# Fitting a nanobody to the loops of a Leptospira Cache domain protein

This site on a Cache domain protein from Leptospira poses a mixed chemical problem. Its loops set isoleucine, leucine and tyrosine among acidic and basic side chains, so a binder must cover greasy surface without stranding nearby charges. Every structure and binding outcome here comes from computation rather than experiment.

Target sequence: MDLQLYVVDERGIVIYDSEGIRKGLDYSKKNDVYLTLQGKYGARSSPLTISESDKGLFIAAPIRKNGKIIGAVTVIKPKKV

Starting nanobody: EVQLVESGGGLVQPGGSLRLSCAASGYSISNFLVGWYRQAPGKGREFVAAINPLGTTRYADSVKGRFTISRDNSKNTVYLQMNSLRAEDTAVYYCAADDPSSPDSLYWGQGTQVTVSS

Computed backbone of the complex, before any changes:
Amino acid sequence: MDLQLYVVDERGIVIYDSEGIRKGLDYSKKNDVYLTLQGKYGARSSPLTISESDKGLFIAAPIRKNGKIIGAVTVIKPKKV
Amino acid sequence: EVQLVESGGGLVQPGGSLRLSCAASGYSISNFLVGWYRQAPGKGREFVAAINPLGTTRYADSVKGRFTISRDNSKNTVYLQMNSLRAEDTAVYYCAADDPSSPDSLYWGQGTQVTVSS
């Protein structure tokens, strides 16, 4: 089954997107990205915009270098109903 | 508040063409990620096509080569050109718009019916 994810840099700009549609977009205000870049638990439950499911869980984890958050990766999991 | 209104649906014979429009009002959607989705009776909603603010497009495999998504920012409208229509394309087609600057908002239109019937 296809893994869906995107990666942002420390500004929240998407630098990789598994679906090929989000790269270059400013996601710094999306809850998963915003919270993760501040060192908090970052997730959101949002409708899927380019997938066949109605809703998904977006769960982010920080990317760290020398203890500093330099980006985030968000994994997208469709919700089971 | 963004409002999306789909139009252009109808009854068409197999092999025919339709152009759907998703007109937005309230705010400009020039910076939004916009997609088309469809739902046939008794089935789940399925992704059809998407276009981002940079002009990048993505299509579901089932429509690639037959459907074209495009954007006209001067009309605040996104289009879906549907060619070589088949019976399995029969569905209600919805547009949806995601504002990258919004925390978790997604806007949906009301849908427009496309019926492909011989």

Numbering runs sequentially along each chain and follows no antibody scheme. Each variant is built on the best design so far, the incumbent, and compared with it. Mutations always refer to the binder.

## L54P+T57L

The binder with L54P+T57L is predicted to underperform the incumbent. In CDR2, L54 grazes target K23 and G24 and T57 grazes target I21, while neither replacement holds a steady contact. The pose shifts, and framework Y37 and F47 lose contacts with target T49 and I50, respectively. Proline may reshape the loop, though its effect cannot be separated from that of T57L.

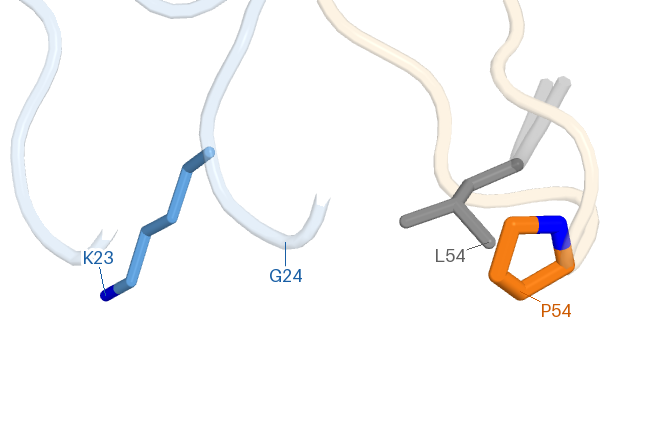
L54P beside target K23 and G24, with the old side chain gray, the new one orange and target residues blue. Only one of the repeated predictions is pictured each time, with dashes for its possible hydrogen bonds; some don't hold up in repeat predictions, and the text doesn't count them.

## R58N+D98T

Put simply, R58N+D98T is expected to make the binder stick less tightly. R58 in CDR2 forms a salt bridge and backbone hydrogen bond with target E19, and D98 in CDR3 pairs with target K30. The variant removes both charges and yields no reliable pose, so neither mutation can be singled out.

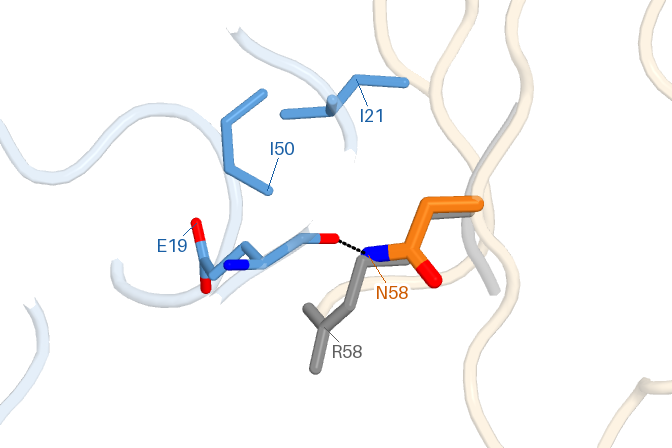
R58N with target E19, I21 and I50.

## L106Y

With L106Y in place, predicted binding is about the same. L106 in CDR3 rests against target P47 and T49, and tyrosine keeps only P47. Binder D98 also leaves T49 but gains a hydrogen bond to target Y27. The larger ring seems to trade contacts without net benefit, and the starting design remains the incumbent.

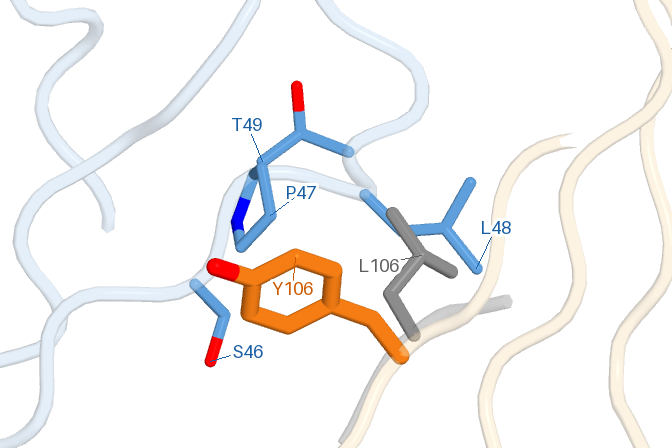
L106Y with target S46, P47, L48 and T49.

## A50K+R58Y

Following A50K+R58Y, the binder is predicted to bind more weakly. In CDR2, the small A50 sits against target I21, while R58 engages target E19. The variant cannot be placed with confidence. A long, charged lysine is plausibly a poor neighbor for isoleucine, but the tyrosine may also contribute.

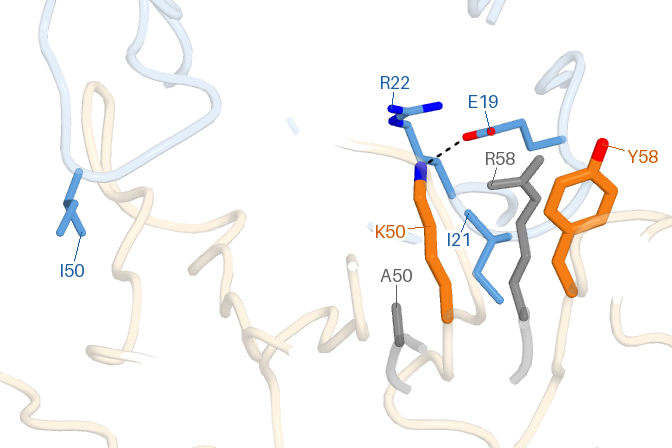
R58Y and A50K with target E19, I21, R22 and I50.

## D99K+L106V

The binder with D99K+L106V is predicted to outbind the incumbent and takes its place. Position 99 in CDR3 keeps its backbone hydrogen bond to target K30 despite the charge reversal. V106 still touches target P47 but exchanges T49 for L48. Binder Y37 and D98 likewise move their packing to L48, and binder D104 gains a salt bridge with target R44.

The shorter valine may let the binder settle around a more hydrophobic partner, although the two mutations share the credit.

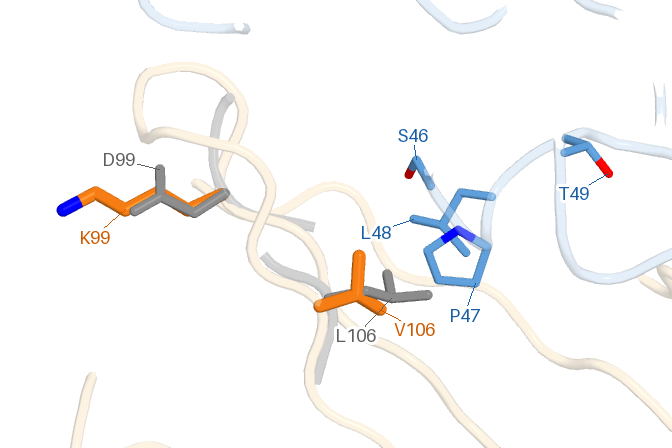
L106V and D99K with target S46, P47, L48 and T49.

## L33P+L54G

L33P+L54G is expected to make the binder stick far less tightly. In the incumbent, L33 in CDR1 lies against target I21 and L48, and L54 against target G24. No dependable pose emerges for the variant. Both mutations remove leucine surface and alter backbone freedom, either of which could unsettle the loops.

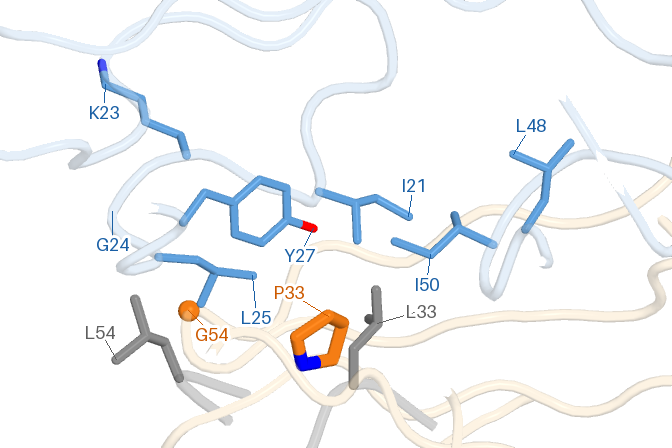
L33P and L54G with target I21, K23, G24, L25, Y27, L48 and I50.

## P100Q

With P100Q in place, the modelled binder holds the target less well. Glutamine touches target L25 and Y27, just as the CDR3 proline does. Elsewhere, binder V106 loses target L48 and binder D104 gains a hydrogen bond to target S46. The contacts explain little, but a flexible, polar side chain may suit this nonpolar pair less well.

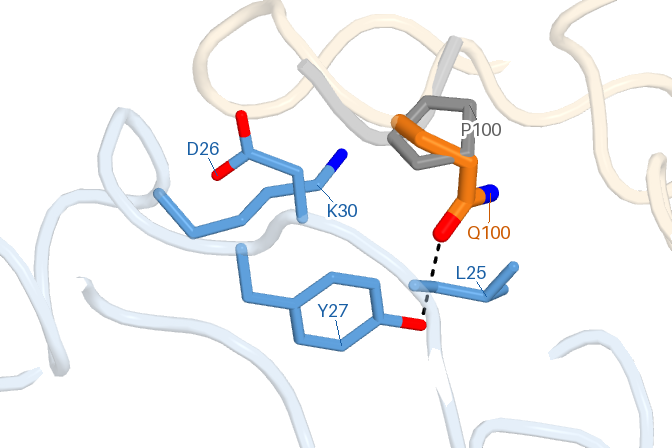
P100Q with target L25, D26, Y27 and K30.

## L54F+S101Q

Following L54F+S101Q, the binder is predicted to bind more strongly, and both mutations carry forward. F54 extends the leucine's contact with target G24 to L25, plausibly because a flat ring lies well over a glycine and its greasy neighbor. In CDR3, S101 only brushes target D26 and K29, whereas Q101 packs against D26 and hydrogen-bonds to it. Binder R58 loses its hydrogen bond to the target E19 backbone.

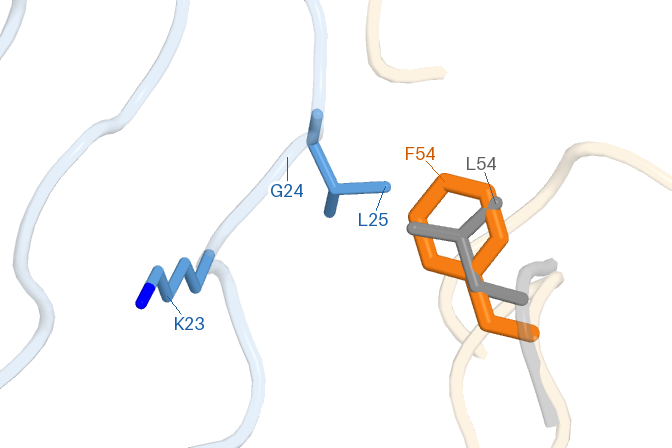
L54F with target K23, G24 and L25.

## Q101S

The binder with Q101S is predicted to match the incumbent, which stays. Restoring serine gives up the hydrogen bond and packing with target D26 at no evident cost. Because F54 is retained, this points to L54F as the main source of the preceding gain.

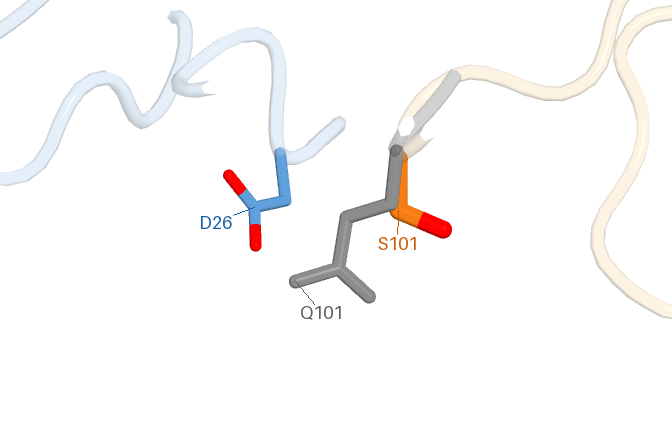
Q101S with target D26.

## L33I+P103E

In the model, L33I+P103E makes the binder stick less tightly. L33 now only skims the target, while I33 presses against target I21 and L25. E103 turns a marginal CDR3 contact into packing and a backbone hydrogen bond with target N31. However, framework Y37 loses target L48, F47 loses target S51, and R45 loses its salt bridge with target D54. Those losses may outweigh the local gains.

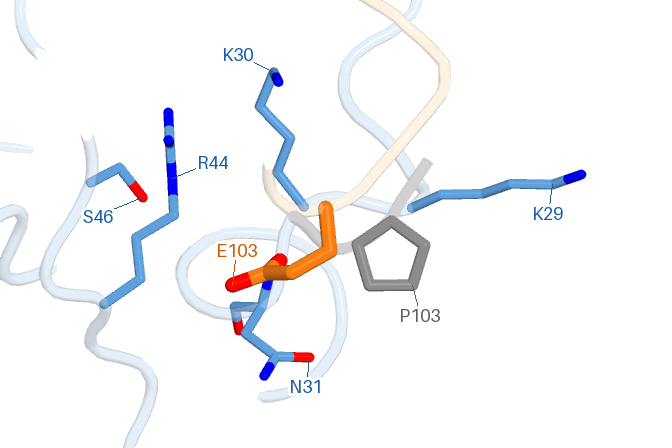
P103E with target K29, K30, N31, R44 and S46.

## F54Y+P100Q

With F54Y+P100Q in place, expected binding is essentially unchanged, and neither mutation is kept. Y54 retains target G24 and L25 and adds a hydrogen bond to the G24 backbone. Q100 keeps target L25 but exchanges Y27 for D26, bonding to its backbone. Binder Q101 and R58 also gain backbone hydrogen bonds, to target D26 and E19. These may offset the cost seen for P100Q alone.

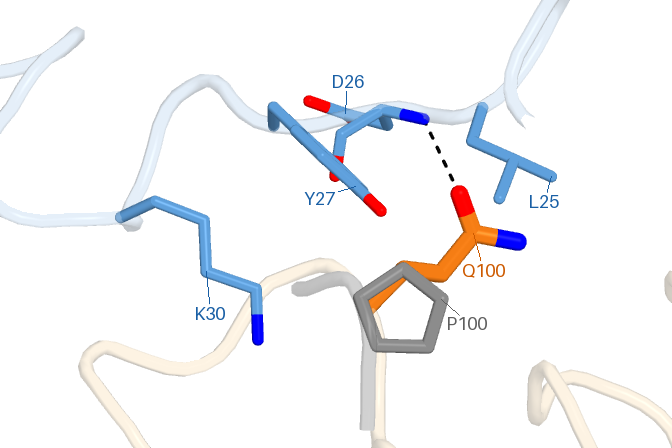
P100Q with target L25, D26, Y27 and K30.

## Q101A+P103A

Following Q101A+P103A, the binder is predicted to bind about as strongly as before, so the incumbent stands. A101 still touches target D26 and hydrogen-bonds to it backbone to backbone. P103 lies loosely near target K29, K30, N31 and R44, and A103 grazes only K29. Neither original side chain appears to carry much of the interface.

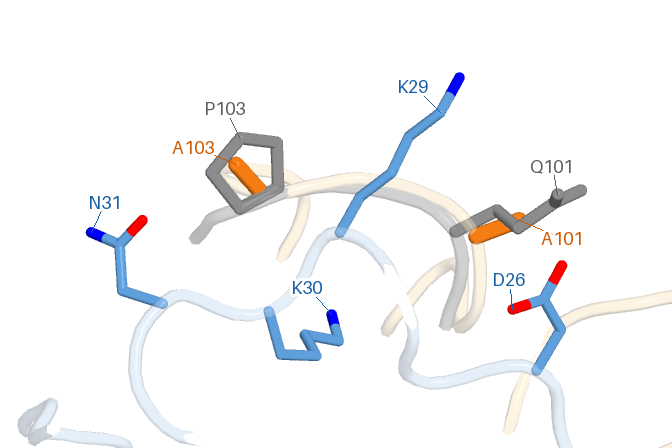
Q101A and P103A with target D26, K29, K30 and N31.

## R58I

The binder with R58I is predicted to outbind the incumbent and replaces it. R58 forms a salt bridge with target E19 while lying against target I21 and I50. Isoleucine gives up the bridge and keeps both hydrophobic contacts, and framework W108 gains contact with target D54.

A branched hydrocarbon probably suits the two target isoleucines better than arginine, whose charge is costly to shield from water. The earlier asparagine and tyrosine here came with other mutations, so their results do not show that the bridge is needed.

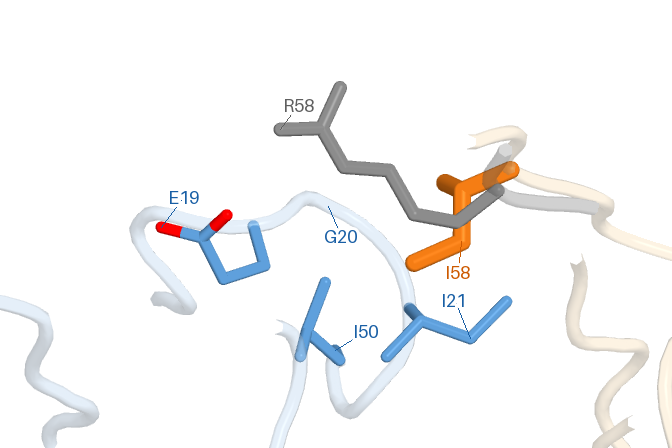
R58I with target E19, G20, I21 and I50.

## F54Y+P100Q on the I58 background

This time, F54Y+P100Q is expected to make the binder stick less tightly. Y54 again bonds to the target G24 backbone, but Q100 touches only target L25, losing Y27 without picking up D26. Framework Y37 also loses target D54. The missing compensation from D26 may explain why a previously neutral pair now carries a cost.

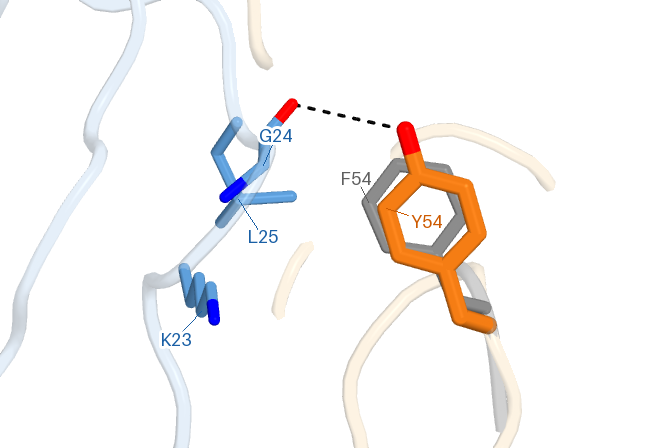
F54Y with target K23, G24 and L25.

## F54Y+Q101S

With F54Y+Q101S in place, computed binding is about level with the incumbent, which is retained. Y54 keeps the ring's packing and adds its bond to target G24, while S101 holds target D26 only through the backbone. Tyrosine thus seems tolerated, which casts suspicion on P100Q in the preceding variant.

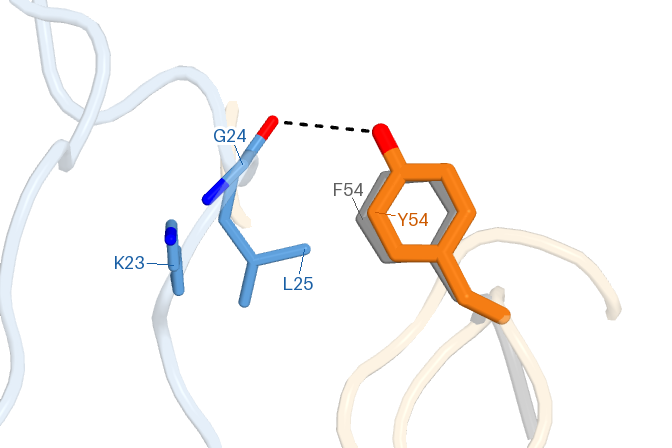
F54Y with target K23, G24 and L25.

## L33M+F54Y

Following L33M+F54Y, the binder is predicted to bind more weakly. M33 packs against target I21, which leucine only grazes, but binder T56 loses its own contact with I21. Y54 bonds to the target G24 backbone yet now packs only against L25. Since tyrosine is tolerated in other variants, methionine crowding I21 is a plausible but unproven cause.

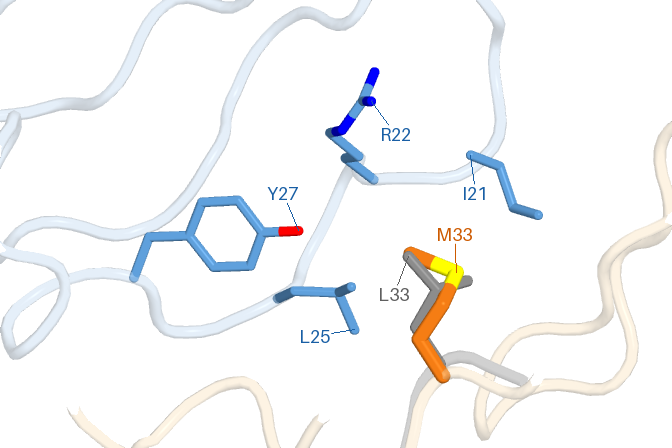
L33M with target I21, R22, L25 and Y27.

## P100I+D104E

The binder with P100I+D104E is predicted to match the incumbent and is not adopted. I100 preserves the nonpolar contact with target L25 and Y27. Where D104 in CDR3 now sits only near the target, the longer E104 reaches target R44 and bonds to the S45 backbone. Binder P103 gains a backbone bond to target N31, but Q101 and S102 lose their bonds to target D26 and K30. The exchanges appear to cancel.

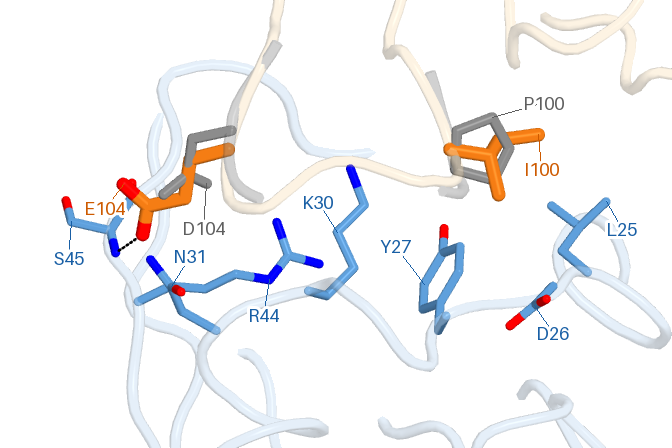
P100I and D104E with target L25, D26, Y27, K30, N31, R44 and S45.

## What this target wants

The best design carries L54F+R58I+D99K+S101Q+L106V. It is predicted to bind far better than the starting nanobody, with a confidently modelled interface.

Final sequence: EVQLVESGGGLVQPGGSLRLSCAASGYSISNFLVGWYRQAPGKGREFVAAINPFGTTIYADSVKGRFTISRDNSKNTVYLQMNSLRAEDTAVYYCAADKPQSPDSVYWGQGTQVTVSS

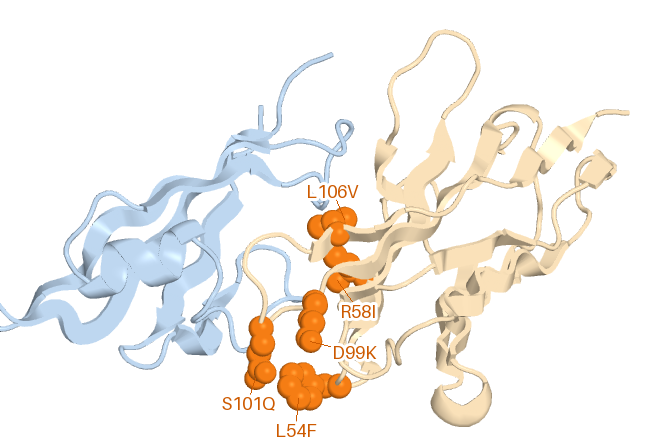
The whole final complex, with the target pale blue, the binder pale orange and side chains that differ from the start as orange spheres.

The predictions favor nonpolar side chains over the target's hydrophobic patches. Binder position 54 suits an aromatic ring over target G24 and L25, and position 58 suits isoleucine against target I21 and I50, even at the price of a salt bridge. Position 100 takes proline, or apparently isoleucine, against target L25 and Y27. Valine at 106 fits target P47 and L48, though its benefit is seen only alongside K99.

The favored design also retains polar anchors. Binder D98 pairs with target K30, which also bonds to the backbones of binder K99 and S102, and binder N52 bonds to the target I21 backbone. Framework Y37, R45, F47 and W108 hold the target stretch from P47 to D54, and several variants predicted to be weaker lose contacts there. Binder position 101 tolerates small side chains, as does 103 in the case of alanine.

The predictions argue against glutamine at binder position 100 and, less firmly because the mutations come in pairs, against replacing L33, putting lysine at 50, removing the charge at 98, or putting proline or glycine at 54. Extra hydrogen bonds at the loop edges offer little predicted benefit compared with well-placed hydrophobic packing.